Nanobody variants against 4a-hydroxytetrahydrobiopterin dehydratase (Ottowia)

Target, 4a-hydroxytetrahydrobiopterin dehydratase, possibly one domain of it: MSTLPGWRTTTLNAAPAIEKHWRLPGFRQAMALAQAVADLAEQLNHHPDLLVSYGHCTVRWTTHDAGGVTALDLDAARHTDALAERLGATAHTA
Starting nanobody, 116 residues: EVQLVESGGGLVQAGGSLRLSCAASGSISNIAAMGWYRQAPGKQRVVVASITSGGGTVYSNSVKGRFTISRDNAKNTVYLQMNSLKPEDTAVYYCWLVLESLEEYWGQGTQVTVSS

Predicted structure:
């Protein structure tokens, strides 16, 4: 068994999704994480929802064509964790 | 806890077919998705195909049109029909599932070897 620390299930457009919230020192740093995730999304050809606010970045993955969370989303979540770690973000549970 | 048992791997000539099966057992509730990953020698483990509890599917580009994932919900079993196999498909194939709790479980892996 492996886990995705800080990721939780939610509903997006009536479909299951997974999301995680990150803290950063300010808005520019939150945008930097969002940009890194955007670059990852282009590499994967699989795109998340991103929400940036002051000191926070929220990343939400789902597979729309499959109607929910698939292995692609779990992989994307693991890559997102690695990016956030390199950028000094800390997980934030609401 | 959940246990995953794969079967159906082996040696096959290029252009051939194999069917992988994976049965899940144990304390199974609220499976969100099941699927298959593969890991070629010296490579990272990558997604091959995944299927949601509602039947939606996703495939890697390298296997689209050749592989078909399916599931039998009554048996908690996922299948991978692999047609038109190529030497590049040689890998250890891992069964995978995730519960709605986001707990993931992995099989031990089954070797698929495609000879030219």

Residues are numbered sequentially along each chain, so nanobody positions do not follow an antibody scheme. The enzyme helps regenerate tetrahydrobiopterin, the cofactor of the aromatic amino acid hydroxylases. Nothing here has been tested at the bench: the structures and the effects on binding are all model predictions.

The site on the target combines the N-terminal stretch (Met1 to Leu4, then Trp7 to Thr9), the strand residue Ile18, the loop from Gly67 to Thr70, and helical residues including Ala66, Ala71, Leu72, Leu74, Asp75 and Arg78. Much of it is greasy, with charge at Asp75 and Arg78. In the starting model, the nanobody's CDR3 covers the N-terminal stretch: Leu102 sits among Trp7, Arg8, Thr9 and Ile18, while Glu104 forms a salt bridge with Arg78 and hydrogen bonds with Ser2. CDR2 faces Ala66 and the Thr70 to Leu72 segment, and framework Tyr37 hydrogen-bonds to Asp75 and Arg78. Each variant below is compared with the incumbent, the best design so far.

Variant 1: G56L + T57L + Y105L. It underperforms in silico by a wide margin, and the incumbent stays. Gly56 and Thr57, in CDR2, make only slight contact with the target's Ala66; Tyr105, in CDR3, rests against Met1. The model finds no reliable placement for the variant, so its new contacts cannot be read, nor the loss assigned to one edit. Added bulk in CDR2 may contribute.

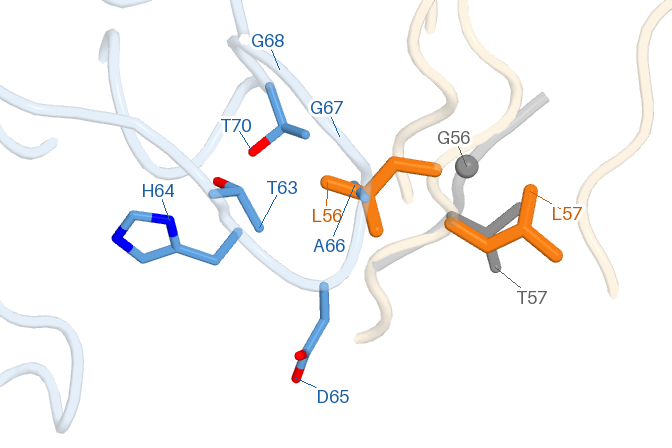
G56L and T57L near target residues Ala66, Gly67 and Thr70, with the old side chains gray, the new ones orange, the target's residues blue, and the variant laid onto the earlier design's pose. Throughout, dashed lines are the polar contacts of just the one model drawn; the text counts only contacts that most of the models share.

Variant 2: G56D. The calculation strongly disfavors this single edit, and the incumbent stays. Gly56 has no side chain and only grazes Ala66. With Asp56 the binding pose is no longer dependable. A plausible reason is that any side chain adds bulk at a spot where the incumbent has none.

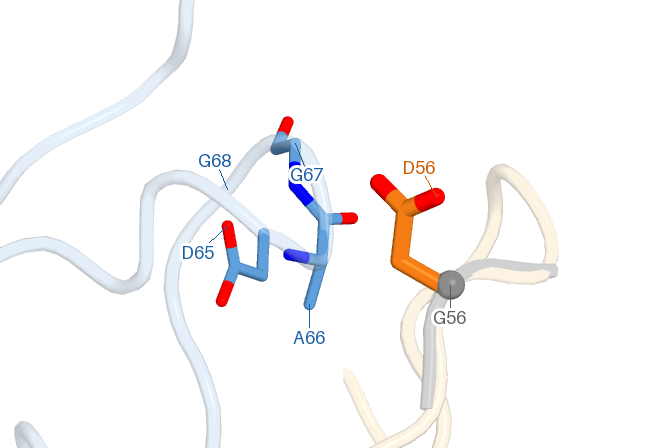
G56D near target residues Asp65, Ala66, Gly67 and Gly68, with the variant laid onto the earlier design's pose.

Variant 3: T52N. It outperforms in silico and becomes the incumbent. Thr52, in CDR2, lies against Ala66; Asn52 instead uses its side chain to hydrogen-bond to the backbone of Ala66 and Val69. The polar amide probably suits these exposed backbone groups. Glu104 loses its contact with Leu74, but that does not cancel the predicted gain.

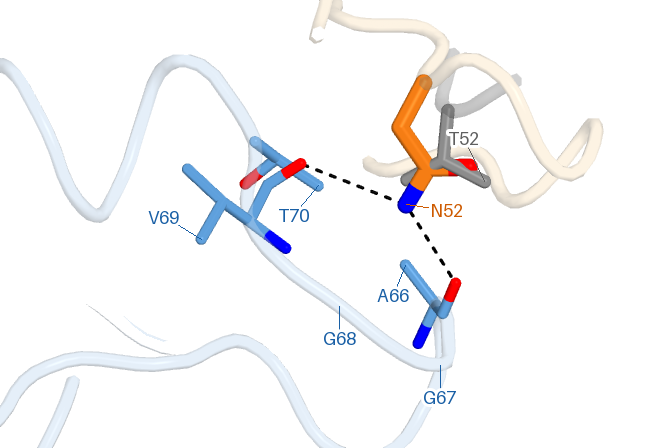
T52N near target residues Ala66, Gly68 and Val69.

Variant 4: L102Y. A large predicted loss follows, and the incumbent stays. Leu102, in CDR3, sits against Trp7, Arg8, Thr9 and Ile18. Tyr102 leaves the model without a trustworthy pose. The larger ring, with its polar hydroxyl, may fit this mostly greasy patch less well than leucine.

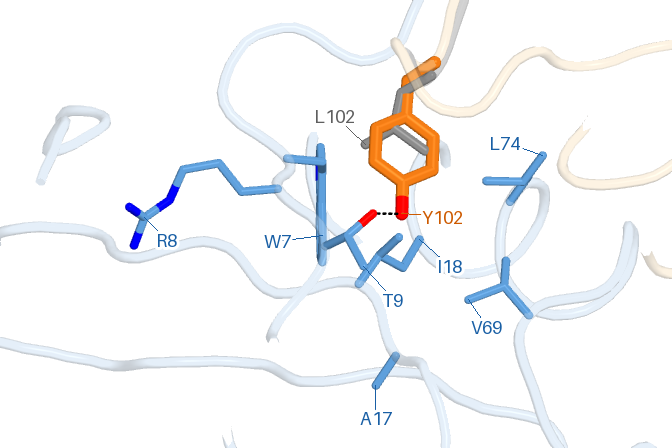
L102Y near target residues Trp7, Arg8, Thr9 and Ile18.

Variant 5: V98T + L102Y + E104D. The combination is expected to hurt binding badly, and the incumbent stays. All three positions are in CDR3. Val98 touches Leu74, Leu102 fills the Trp7 to Ile18 patch, and Glu104 pairs with Arg78 and hydrogen-bonds with Ser2. No credible pose emerges. L102Y alone is already strongly disfavored, so the shares of V98T and E104D remain unknown.

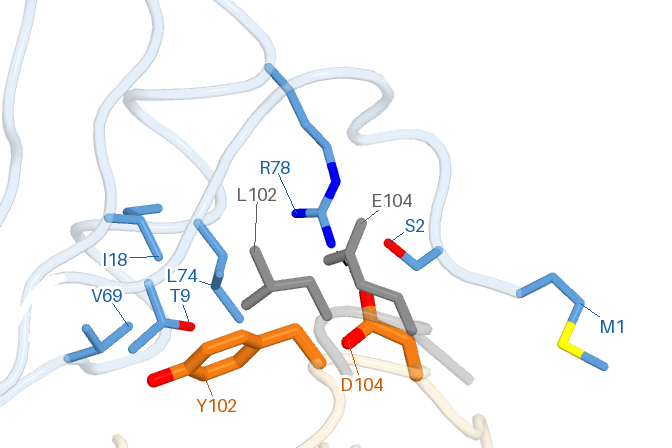
L102Y and E104D near target residues Ser2, Thr9, Ile18 and Arg78.

Variant 6: A33R + T57R + L102I. It falls far behind the incumbent in silico and is not carried forward. Ala33, in CDR1, lightly touches Val69 and Thr70, Thr57 grazes Ala66, and Leu102 holds its greasy patch. The modelled placement is unreliable. Two large positive side chains arrive together with a reshaped residue 102, and nothing separates their effects.

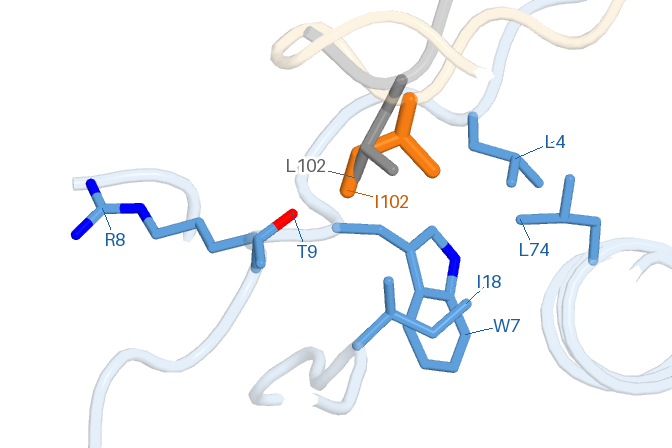
L102I near target residues Leu4, Trp7, Thr9 and Ile18.

Variant 7: G56R. The calculation disfavors it heavily, and the incumbent stays. Position 56 again starts as a glycine just brushing Ala66, and Arg56 gives no pose worth interpreting. Since Asp56, of opposite charge, also does badly, bulk is a likelier explanation than charge.

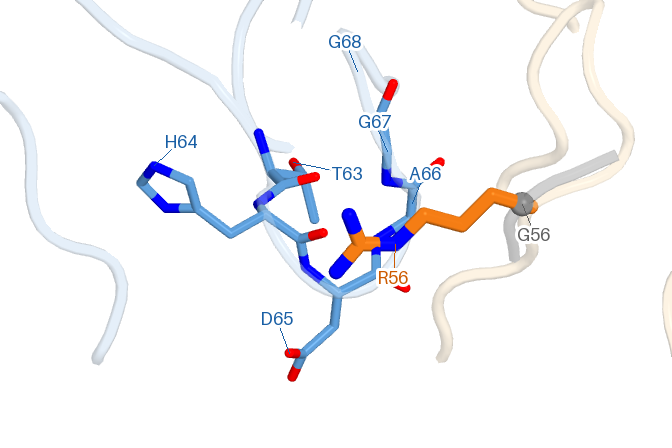
G56R near target residues Asp65, Ala66, Gly67 and Gly68, with the variant laid onto the earlier design's pose.

Variant 8: A32L. This edit is favored by the calculation and becomes the incumbent, alongside Asn52. Ala32, in CDR1, makes only marginal contact with Val69, whereas Leu32 settles firmly against it. The likely benefit is extra greasy surface beside a greasy target residue.

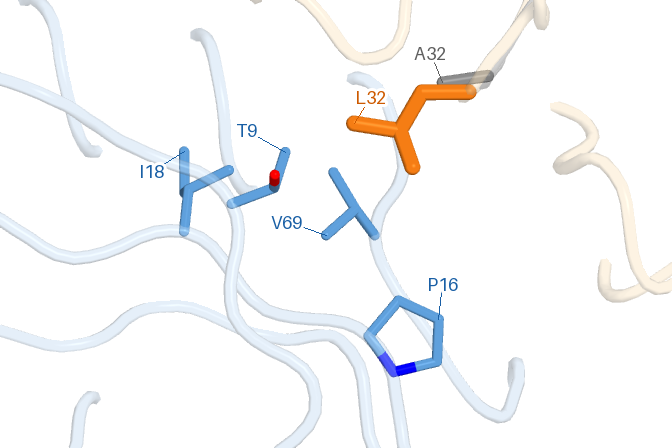
A32L near target residues Thr9, Pro16, Ile18 and Val69.

Variant 9: V58I + L102M + E103V. Together the edits bring a predicted gain, and all three join the incumbent. Ile58, in CDR2, keeps valine's contacts with Thr70 and Leu72. In CDR3, Met102 touches Leu4, Trp7 and Ile18, and its backbone hydrogen-bonds with that of Leu4. Val103 rests on Met1, where Glu103 had no lasting contact. Leu32 also reaches Thr9, and Glu104 gains a hydrogen bond and closer contact with Ser2. More greasy contact may help, but the gain cannot be divided among the edits.

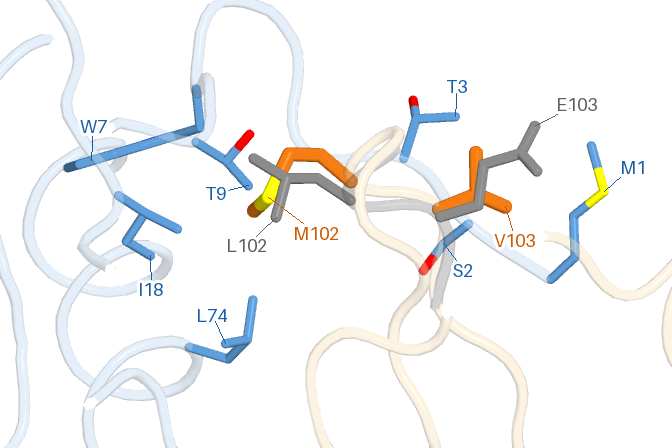
L102M and E103V near target residues Met1, Trp7, Thr9 and Ile18.

Variant 10: A33Q + G56P + T57L. A steep predicted loss results, and the incumbent stays. Gln33 still only skims Val69, Pro56 touches nothing consistently, and Leu57 grazes Pro16. The whole binder shifts: Tyr37 gives up its hydrogen bond to Asp75 for one to the backbone of Ala71, while Val47 and Ser50 lose contacts with Ala71. New contacts from Ile58 to Ala66 and Trp96 to Thr70 do not make up for this, and no single edit can be blamed.

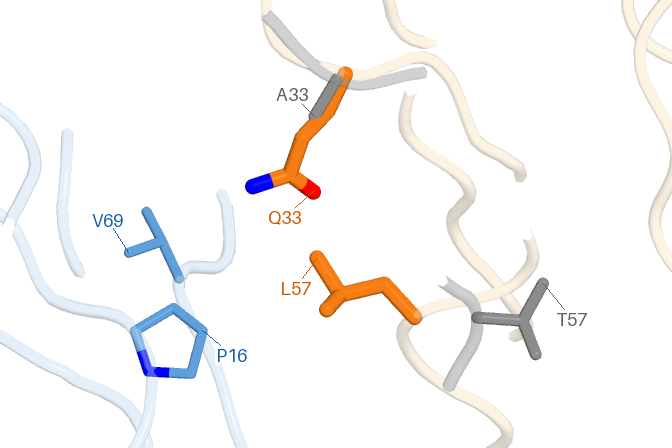
A33Q and T57L near target residues Pro16 and Val69, with the old binder laid onto the new pose.

Variant 11: E104R. It underperforms in silico by a wide margin, and the incumbent stays. Glu104 forms a salt bridge with Arg78, hydrogen-bonds with Ser2 and lies against Ser2 and Leu4. Arg104 keeps only the backbone-to-backbone hydrogen bond with Ser2. Reversing the charge removes the salt bridge and probably sets two positive groups against each other.

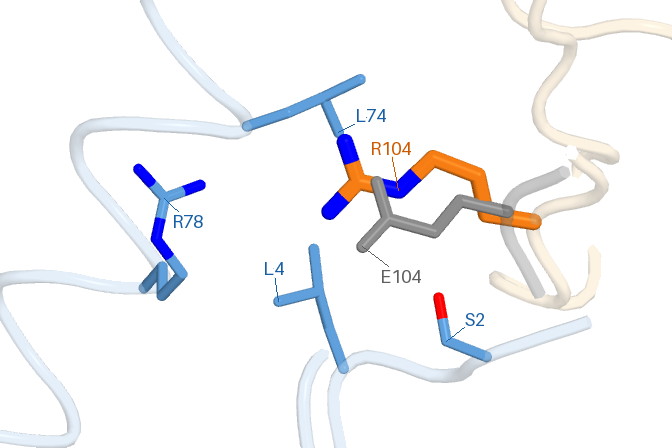
E104R near target residues Ser2, Leu4, Leu74 and Arg78.

Variant 12: N52Y. The edit is expected to hurt severely, and the incumbent stays. Asn52's side chain hydrogen-bonds to the backbone of Ala66 and Val69. For Tyr52 the model offers no settled pose. The ring is much larger than the amide it replaces, which is a possible reason.

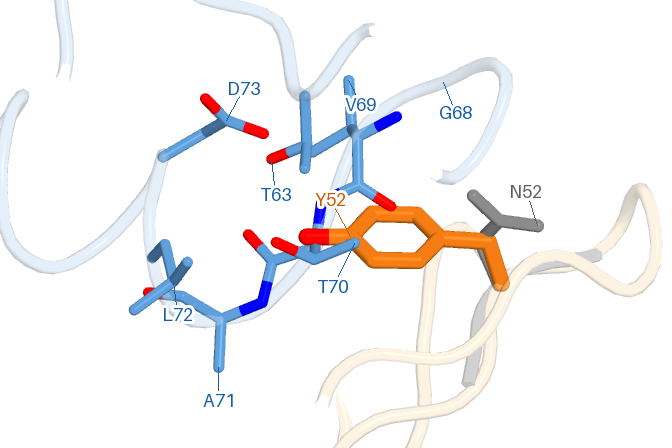
N52Y near target residues Gly68, Val69, Thr70 and Ala71, with the variant laid onto the earlier design's pose.

Variant 13: M102Q. Another large predicted loss, and the incumbent stays. Gln102 keeps the backbone hydrogen bond with Leu4 and adds one to Thr9, but it gives up Met102's contacts with Leu4 and Ile18 for one with Arg8. Leu32 also loses Thr9. A polar side chain is probably a poor match for this greasy patch, even with an extra hydrogen bond.

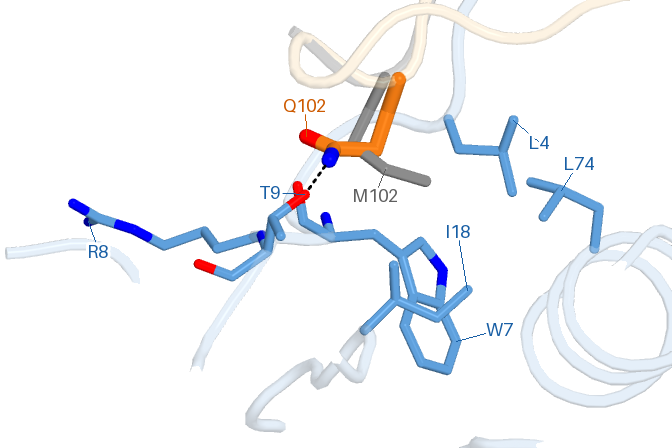
M102Q near target residues Leu4, Trp7, Arg8, Thr9 and Ile18.

Variant 14: N52T + I58W + M102L. It underperforms in silico, though less drastically than many others, and the incumbent stays. Thr52 swaps hydrogen bonds for contact with Ala66 and Gly68. Trp58 keeps Thr70 and Leu72 and adds Thr63. Leu102 regains Arg8 and Thr9 but loses Leu4, including the backbone hydrogen bond. The lost hydrogen bonds may matter, but the three effects cannot be separated.

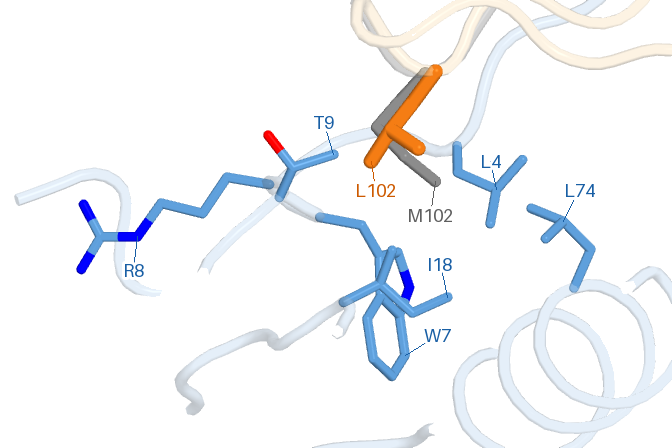
M102L near target residues Leu4, Trp7, Arg8, Thr9 and Ile18.

Variant 15: S50Q. The calculation disfavors it strongly, and the incumbent stays. Ser50, in CDR2, touches Ala71 and hydrogen-bonds to its backbone through its side chain. Gln50 reaches the backbone of Val69 instead. Around it, Val47 loses Ala71, Asn52 loses the backbone of Ala66, and Tyr37 loses its hydrogen bond to Asp75. The longer side chain probably does not fit without disturbing its neighbors.

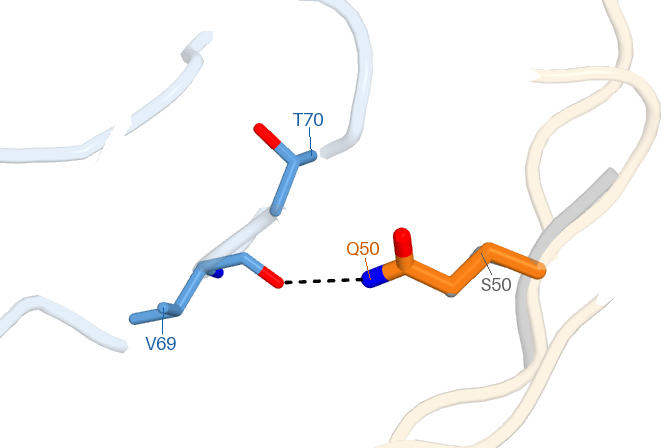
S50Q near target residues Val69 and Thr70, with the old binder laid onto the new pose.

Variant 16: L32F. A predicted loss, plain but not extreme, leaves the incumbent in place. Phe32 retains leucine's contacts with Thr9 and Val69 and even adds Pro16. The contacts therefore do not explain the result.

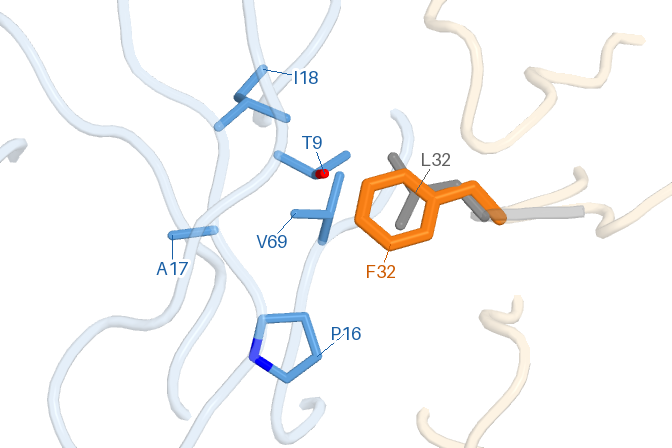
L32F near target residues Thr9, Pro16, Ile18 and Val69.

Variant 17: Y105M. It performs on a par with the incumbent in silico, so the incumbent stays. Met105 rests against Met1 just as Tyr105 does. Glu104 loses one hydrogen bond and its closer contact with Ser2, with no clear predicted cost.

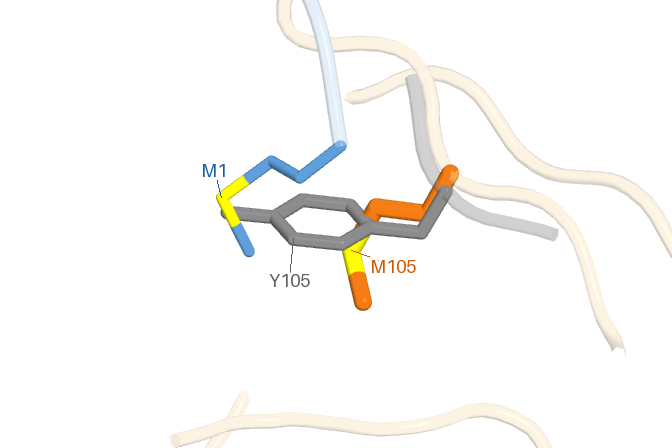
Y105M near target residue Met1.

The best design overall is the incumbent from variant 9, carrying A32L + T52N + V58I + L102M + E103V. It is predicted to be far better than the starting nanobody.

Final nanobody: EVQLVESGGGLVQAGGSLRLSCAASGSISNILAMGWYRQAPGKQRVVVASINSGGGTIYSNSVKGRFTISRDNAKNTVYLQMNSLKPEDTAVYYCWLVLESMVEYWGQGTQVTVSS

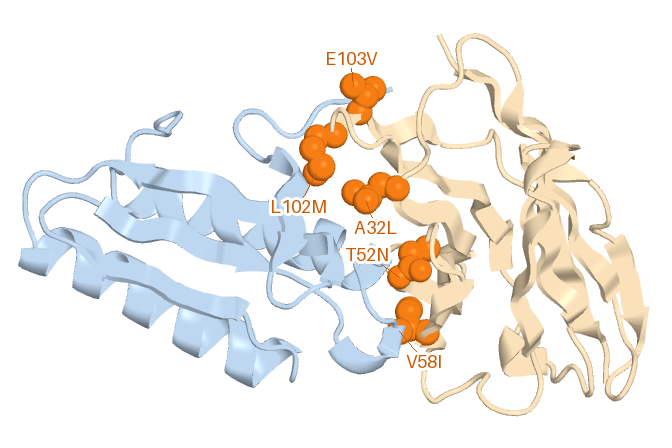
The whole final complex, with the target pale blue, the binder pale orange, and the side chains that differ from the start shown as orange spheres.

What this target wants from a binder

The predictions favor a greasy CDR3 side chain at position 102, against Trp7 and Ile18. Leucine serves there and methionine arrives with a gain, though in company; tyrosine and glutamine each fail alone, and isoleucine fails only in a combination. At 104 they favor glutamate, which can pair with Arg78; arginine is heavily penalized, while aspartate is untested alone. Position 103 accepts valine against Met1, again judged only in company, and at 105 tyrosine and methionine look equivalent.

In CDR2, asparagine at 52 is the best supported choice, for its hydrogen bonds to the backbone of Ala66 and Val69; tyrosine there should be avoided. Position 50 favors small serine over glutamine. Isoleucine at 58 belongs to a successful group, but its own effect is unknown. Glycine at 56 is best left alone: aspartate and arginine both fail singly, and leucine and proline fail in combinations. Changes at 33 and 57 appear only in failing groups, so caution is reasonable but unproven.

In CDR1, position 32 favors leucine over both alanine and phenylalanine, so more greasy surface helps only up to a point. Tyr37, Val47 and Trp96 support the modelled interface around Ala71 but are never varied, so what they contribute remains open.